# A nanobody against a bacterial DUF2249 protein

The surface this nanobody covers on its target, a bacterial DUF2249 domain-containing protein, is largely helical. Leucines, a methionine and several prolines give it a nonpolar character, with a glutamine, glutamates and arginines alongside them.

Target sequence: MTKPSDPRELDARGLPPPEPMQRALETLESLQPGEQLRMLLHREPFPLYNLLRERGYTHRTTQLAEDTYEILIWQITPE

Starting nanobody: EVQLLESGGGEVQPGGSLRLSCAASGFTADEVFNSWYRQAPGKQREWVSTIYFGGVTFYAESVKGRFTISRDNAKNTLYLQMSSLRAEDTAVYYCATLVLGGATSLFSVKSYWGQGTLVTVKP

Co-folded model of the target and the binder:
């Protein structure tokens, strides 16, 4: 299945802080233009959201289960 | 260019207290995450506690209620206050700093580690 925005996958559930943040940032640094990051985490990563906004990124968070959050992250489109 | 130096380790009786310090130098970024890790002889290094740049703290279940992480930004120093110490807390304790940012990338991260300070809880 070819998706125009096949996301880079990161499952950080169960990792102790700050490892989910570190891995998310490392993944964002290596993303290709137009690529999205799909992250799974056991809690909402509020410190990451402020950082993303300041750097021109945004997110959409969906709670998939009681202890599972899906955070979809992408660069805000210019123009 | 960041250097981390732990201190405050030593020998203590069960139930005793110690305060570990981690002095940082060469530190220029505003967004950092500070952590303590520990490694007992023959075991894998394990995470103990983390403090985020906004002051939010997290602890491993094995140390909750006994250990407190804090940071003095003016002195660029990380602390771990340990109380109610047990034999299983015997380990070399390492501070680690994750530094975010830099001139070349929006998401560049660098991790730095100290050399460790030994904590021994005697029987």
């Amino acid at each position: 299945m070819t998706k125009p925005s096949d996301p880079r996958e990161l499952d950080a559930r169960g990792l102790p802080p700050p490892e989910p943040m570190q891995r998310a940032l490392e993944t964002l640094e290596s993303l290709q233009p137009g690529e999205q990051l799909r992250m799974l985490l056991h809690r909402e990563p509020f410190p990451l959201y402020n950082l993303l906004r300041e750097r021109g990124y945004t997110h959409r968070t969906t709670q998939l289960a009681e202890d599972t959050y899906e955070i979809l992250i992408w660069q805000i489109t210019p123009e | 260019e960041v250097q981390l130096l732990e201190s405050g380790g030593g020998e203590v009786q069960p139930g005793g207290s110690l305060r570990l310090s981690c002095a940082a130098s060469g530190f220029t970024a505003d967004e950092v995450f500070n952590s303590w890790y520990r490694q007992a002889p023959g075991k894998q290094r394990e995470w103990v506690s983390t403090i985020y740049f906004g002051g939010v703290t997290f602890y491993a279940e094995s140390v909750k209620g006994r250990f407190t992480i804090s940071r003095d930004n003016a002195k660029n120093t990380l602390y771990l206050q340990m109380s109610s110490l047990r034999a299983e807390d015997t380990a070399v304790y390492y501070c680690a700093t994750l530094v975010l940012g830099g001139a070349t990338s929006l998401f560049s991260v660098k991790s730095y580690w100290g050399q460790g300070t030994l904590v021994t809880v005697k029987p």

Residues are numbered sequentially along each chain, without an antibody numbering scheme. All structures here are computational predictions, and each outcome is calculated from the modelled interface rather than measured. Mutations are always in the binder, and each mutant is compared with the parent, the best design so far.

## CDR2 and CDR3 across the target's face

The first mutant is T50Y/L100Y. In CDR2, T50 lies against target P17 and P18 and hydrogen-bonds to the P17 backbone, while L100 in CDR3 rests on target L25 and L51. The mutant is predicted to bind far more weakly, and no reliable binding pose emerges. One or both tyrosines may be too large for the space.

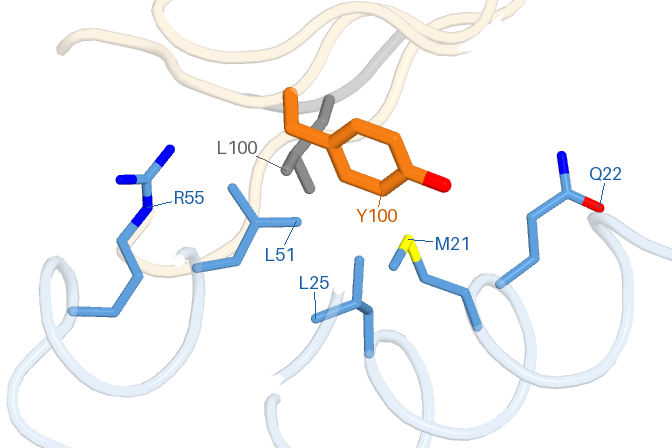
L100Y near target L25, L51 and R55, with the old side chain gray, the new one orange and target residues blue. The close-ups each come from a single predicted structure, whose polar contacts are dashed; the text counts only contacts that most of the models share.

F53G/F58D removes two CDR2 rings: F53 grazes target P47, and F58 lies on target P17 and R43. The pair is predicted to impair binding, leaving the pose uncertain. Lost nonpolar surface or a loop loosened by glycine could be responsible.

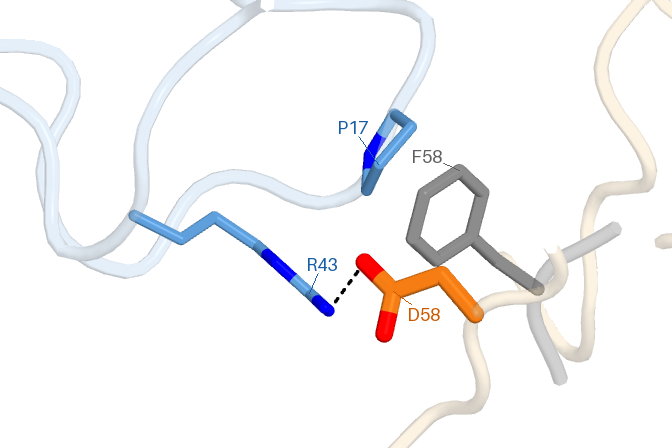
F58D beside target P17 and R43.

L106E/F107N alters CDR3. L106 contacts target R55 and makes a backbone hydrogen bond to it, while F107 sits among target L25, L28, E29, L52, R55 and Y57. Predicted binding is weaker, with no dependable pose. Polar side chains probably substitute poorly on this leucine-rich patch.

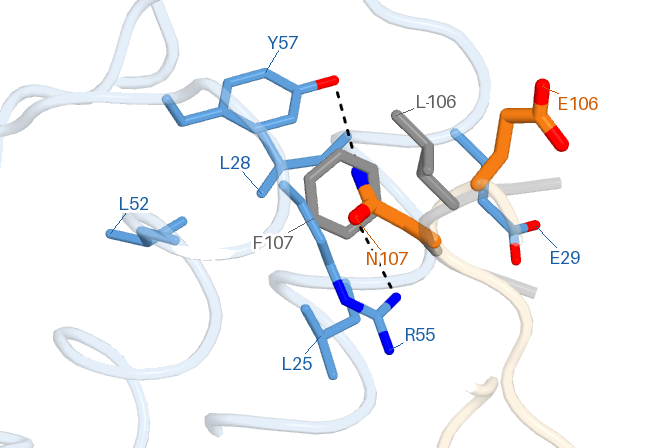
L106E/F107N with target L25, L28, E29, L52, R55 and Y57.

V109K replaces a CDR3 valine that rests on target L25 and E26. It is predicted to impair binding, and the complex cannot be placed with confidence. A nearby glutamate does not guarantee a useful salt bridge, and lysine may give up the valine's packing for little return.

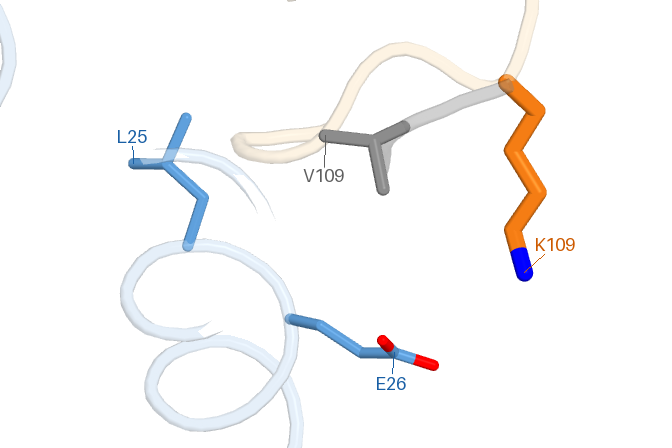
V109K next to target L25 and E26.

## The charged edges

In E31K/F53M, the CDR1 glutamate being replaced touches target L51 and forms a salt bridge with R55, but also sits near the like-charged E54. F53 only brushes target P47. Predicted binding is about the same, so the starting design remains the parent. K31 scarcely reaches target E54 and R55, M53 has no stable contact, and binder F107 gains a backbone hydrogen bond to target E29. Losing an attraction and a repulsion together may roughly cancel.

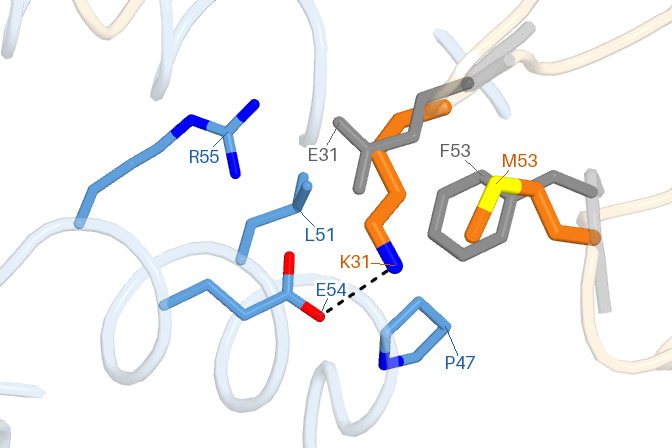
E31K/F53M with target P47, L51, E54 and R55.

F58E/S105G changes the ring on target P17 and R43, together with a CDR3 serine that hydrogen-bonds to target E29. This mutant is predicted to bind more tightly and becomes the parent. E58 keeps the P17 contact and forms a salt bridge with R43, while G105 makes no lasting contact. Binder F33, Y52 and V56 gain contacts with target Q22, P18 and P47, respectively, although binder T50 loses its hold on target P17 and binder W47 leaves target P16. The salt bridge is a plausible cause, but neither mutation is tested alone. The earlier aspartate, paired with a different mutation, may have lacked glutamate's reach.

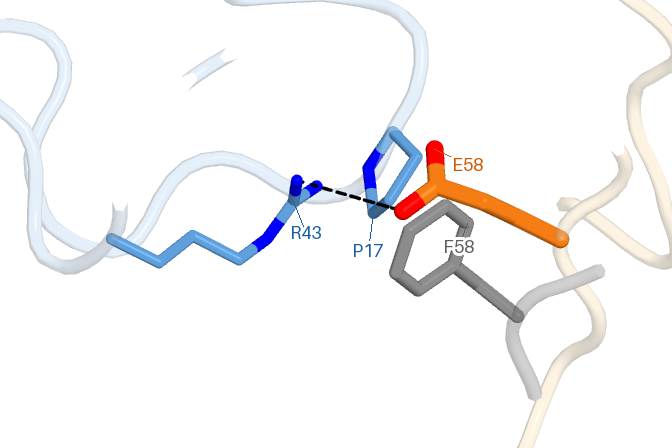
F58E beside target P17 and R43.

## CDR3 on the helical surface

L100I reshapes a leucine that, in this parent, touches target L51 and R55. Predicted binding is essentially unchanged, and the mutation is not kept. I100 contacts target L25 and L51 and makes a backbone hydrogen bond to R55, suggesting that a similarly sized aliphatic residue serves equally well.

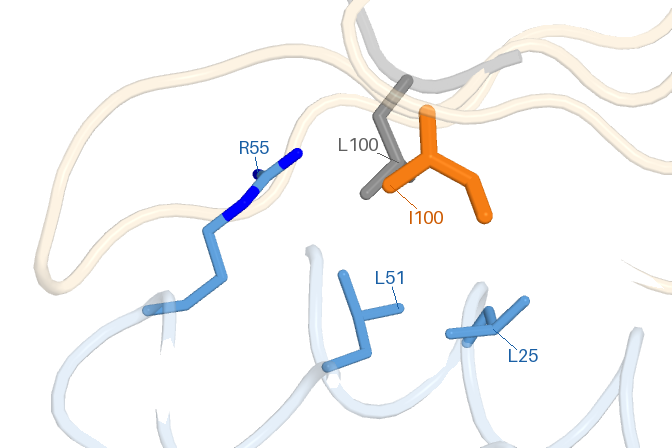
L100I among target L25, L51 and R55.

L100F puts a ring in place of the same leucine on target L51 and R55. It is predicted to impair binding severely, and no trustworthy pose results. Set beside isoleucine, this suggests that size and shape matter here as well as hydrophobicity.

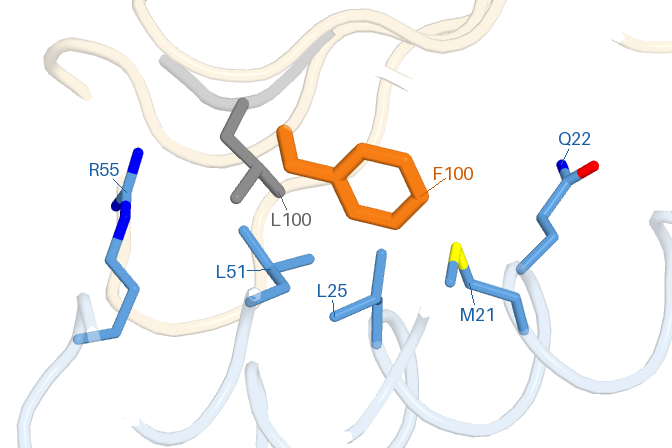
L100F laid onto the parent's pose, near target M21, L25, L51 and R55.

L100Y/F107L changes that leucine again, along with the phenylalanine lying against target L25, L28, E29, R55 and Y57. The mutant is predicted to bind more weakly. Y100 retains only target L51, and L107 only L25 and L28, so the smaller residue probably underfills its site. The contacts do not explain why this pair suffers less than L100F.

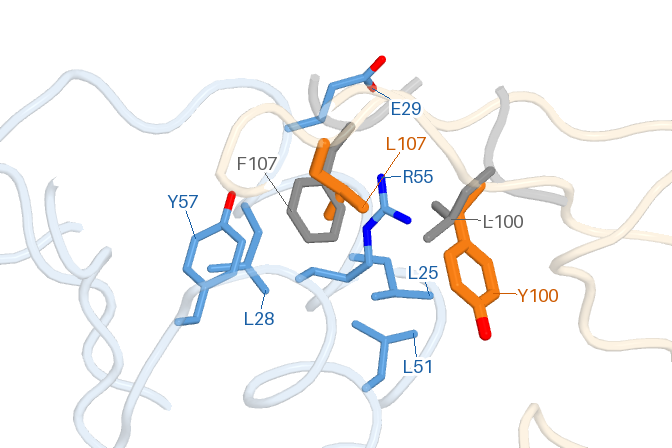
L100Y/F107L with target L25, L28, E29, L51, R55 and Y57.

L100I/L106G revisits the leucine on target L51 and R55 and removes a side chain that now only skims R55. Binding is predicted to stay about level, and the parent is retained. I100 rests on target L25, while G106 lightly touches R55 and Y57. The side chain of binder L106 appears to contribute little in this setting.

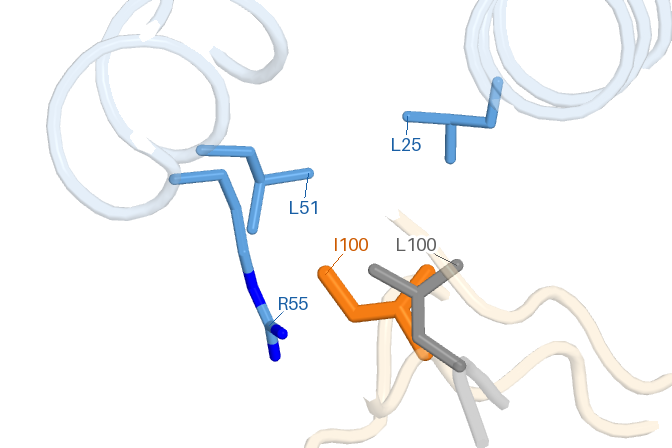
L100I with target L25, L51 and R55.

V109R replaces a valine that contacts target L25, E26 and E29, with a backbone hydrogen bond to E29. Predicted binding hardly changes, so valine stays. R109 still lies on L25 and E26 and forms a salt bridge with E29. Binder S108 gains a hydrogen bond to that glutamate, but binder L98 loses target Q22. Gains and losses may balance, with arginine finding an arrangement that lysine, in the earlier parent, apparently did not.

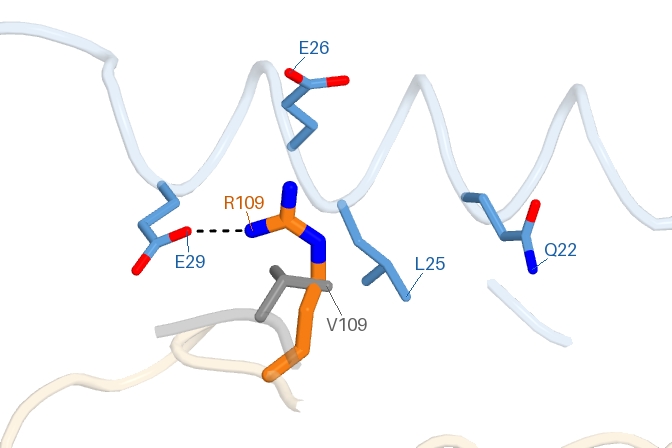
V109R near target Q22, L25, E26 and E29.

S108L enlarges a serine in marginal contact with target E29. The mutant is predicted to bind much more weakly. L108 does press against E29, and binder W47 regains target P16. However, binder V109 loses its backbone hydrogen bond to E29, and binder F33 and Y52 lose target Q22 and P18, respectively. A leucine against a charged residue may shift the whole binder.

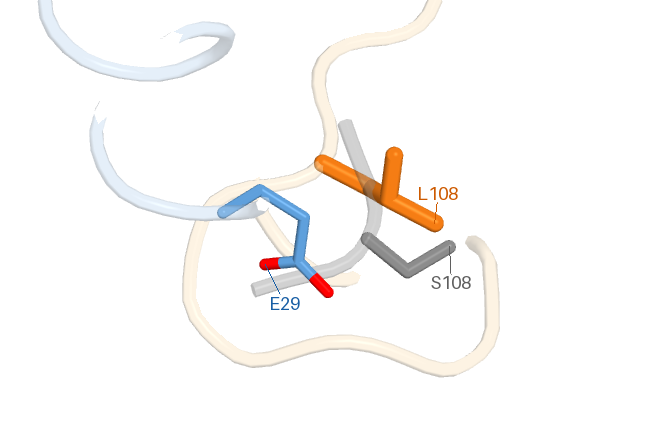
S108L beside target E29.

## Around the target's proline loop and Q22

T50R/S111Y replaces a threonine that grazes target P18 and a CDR3 serine that hydrogen-bonds to target Q22. A large loss of binding is predicted, without a reliable pose. Both new side chains are much bigger, and either could crowd the interface.

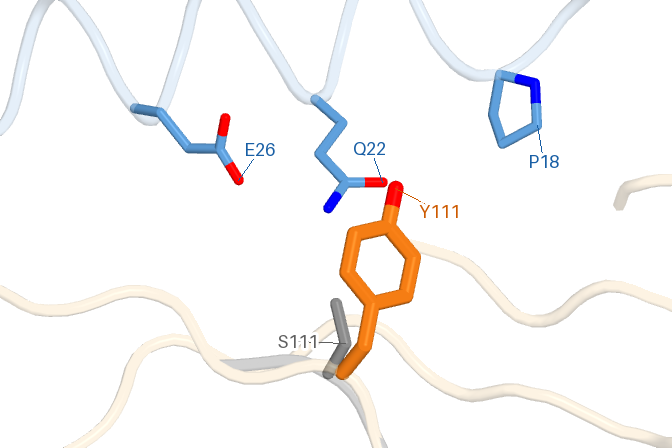
S111Y laid onto the parent's pose, near target P18, Q22 and E26.

Y52L/L98Q changes the CDR2 tyrosine spanning target P18, M21 and P47, and the CDR3 leucine against target Q22. It is predicted to impair binding greatly, and its pose is unresolved. Aromatic rings stack well on prolines, so losing the tyrosine is a reasonable suspect, though the glutamine may also contribute.

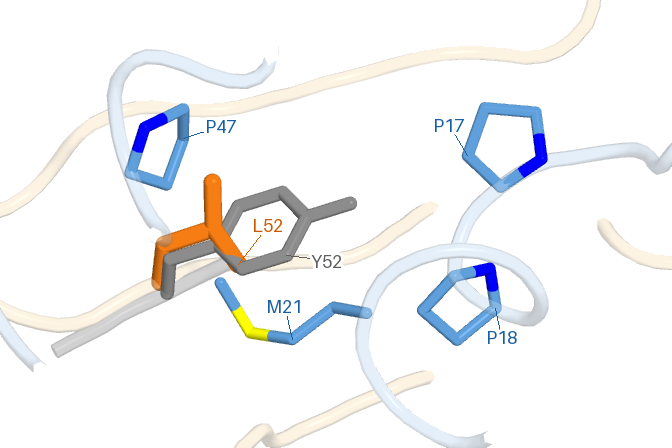
Y52L laid onto the parent's pose, with target P17, P18, M21 and P47.

L98N changes only the leucine against target Q22. This mutant is predicted to bind far more tightly and becomes the parent, with E58 and G105 carried along. N98 hydrogen-bonds to Q22. Binder F53, L100 and L106 gain packing against target P47, L25 and R55, respectively, while binder V109 loses its backbone hydrogen bond to target E29. A short amide probably suits the glutamine because it offers a polar partner, which leucine cannot, and it may also let neighbouring residues settle closer.

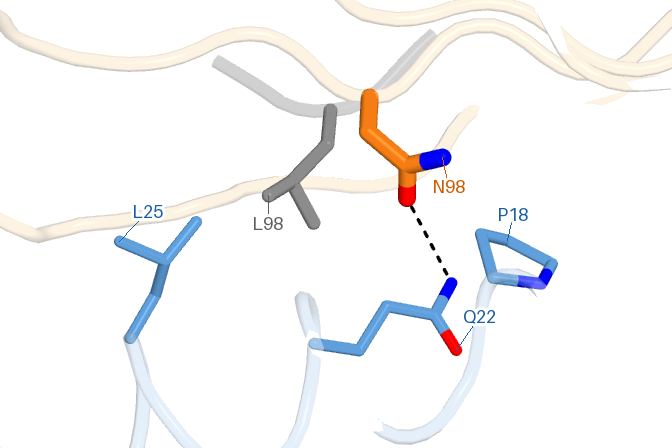
L98N with target P18, Q22 and L25.

## The proline and leucine patches

T50L/L100F replaces a threonine lightly touching target P17 and P18 and the leucine now on target L25 and L51. Predicted binding is much weaker. L50 contacts P17, while F100 leaves L51 to lie on target M21 and L25. Binder F33 loses target Q22 and L25, and the salt bridge to target R55 passes from binder D30 to E31. The ring may displace F33, in keeping with the poor showing of every mutant with an aromatic at position 100, although T50L could share the blame.

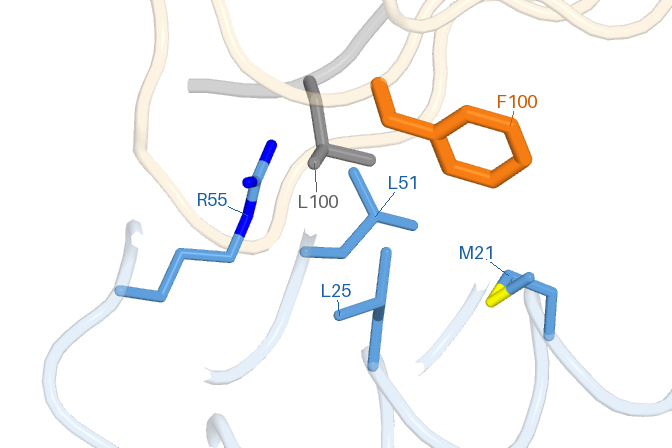
L100F among target M21, L25, L51 and R55.

Y52N exchanges the ring on target P18, M21 and P47 for a small amide. It is predicted to impair binding sharply, and no convincing pose is found. As a single mutation, it points to the tyrosine itself, whose broad face probably covers these nonpolar residues in a way asparagine cannot.

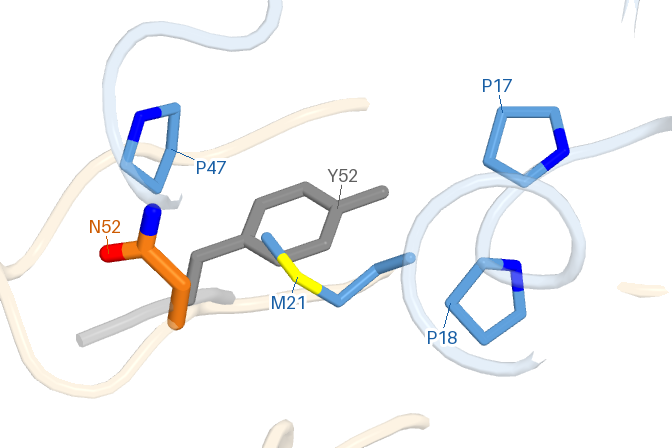
Y52N laid onto the parent's pose, beside target P17, P18, M21 and P47.

S35A/F107M alters a CDR1 serine that brushes target P18 and the ring surrounded by target L25, L28, E29, L51, L52, R55 and Y57. The mutant is predicted to bind far more weakly. A35 rests on P18, and M107 keeps most of the ring's neighbours but loses target L52 and the backbone hydrogen bond to E29. Target R55 also loses its salt bridge with binder D30 and its packing with binder L106. Flexible methionine may fill the site less firmly, though its effect cannot be separated from that of S35A.

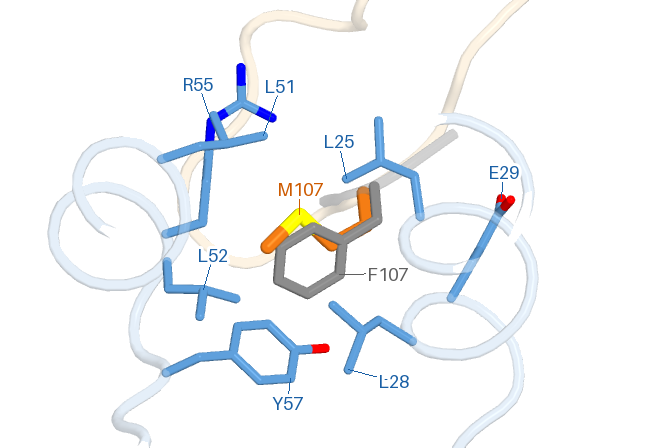
F107M with target L25, L28, E29, L51, L52, R55 and Y57.

Y52D/V56T changes the tyrosine on target P18, M21 and P47 and a CDR2 valine that also contacts P47. Binding is predicted to be greatly impaired, with no dependable pose. Placing a charge against this nonpolar patch is likely to be costly, and threonine adds further polarity.

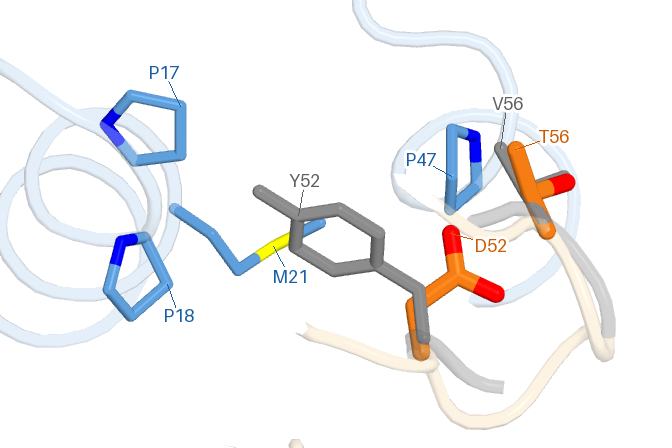
Y52D/V56T laid onto the parent's pose, with target P17, P18, M21 and P47.

## The interface as a whole

The best design is F58E/L98N/S105G. It has a confidently modelled interface and is predicted to bind far more tightly than the starting nanobody.

Final sequence: EVQLLESGGGEVQPGGSLRLSCAASGFTADEVFNSWYRQAPGKQREWVSTIYFGGVTEYAESVKGRFTISRDNAKNTLYLQMSSLRAEDTAVYYCATNVLGGATGLFSVKSYWGQGTLVTVKP

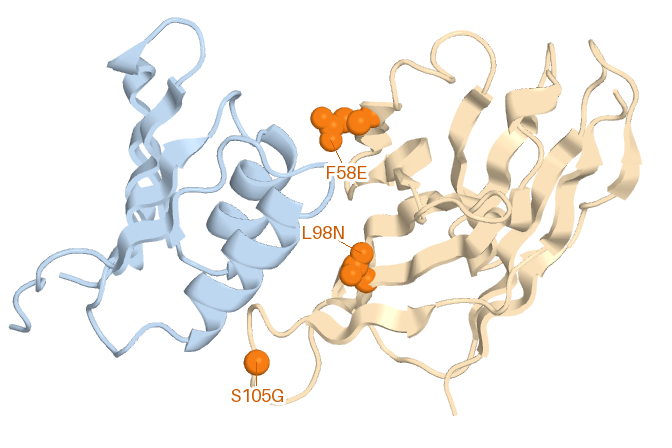
The final complex, with the target pale blue, the binder pale orange and the side chains that differ from the start as orange spheres.

The predictions favor two aromatic anchors on the binder: Y52 across target P18, M21 and P47, and F107 among the target's leucines and Y57. Every mutant replacing either fares worse, although only Y52 is changed alone. Binder F33, never mutated, covers target P18, M21, Q22 and L25. Binder position 100 suits a medium aliphatic side chain, either leucine or isoleucine.

Around these nonpolar contacts, the predictions favor polar residues matched to a specific partner. The clearest case is binder N98 facing target Q22. Binder E58 facing target R43 is also favored, with the caveat that it arrives together with G105. Positive charge at binder position 31 or 109 brings no predicted gain, despite nearby target glutamates.

The binder changes to avoid, on this computed evidence, are rings at position 100, leucine at 108, and smaller or more polar replacements for the two anchors. Larger residues at position 50 also look unfavorable, although they appear only alongside other mutations.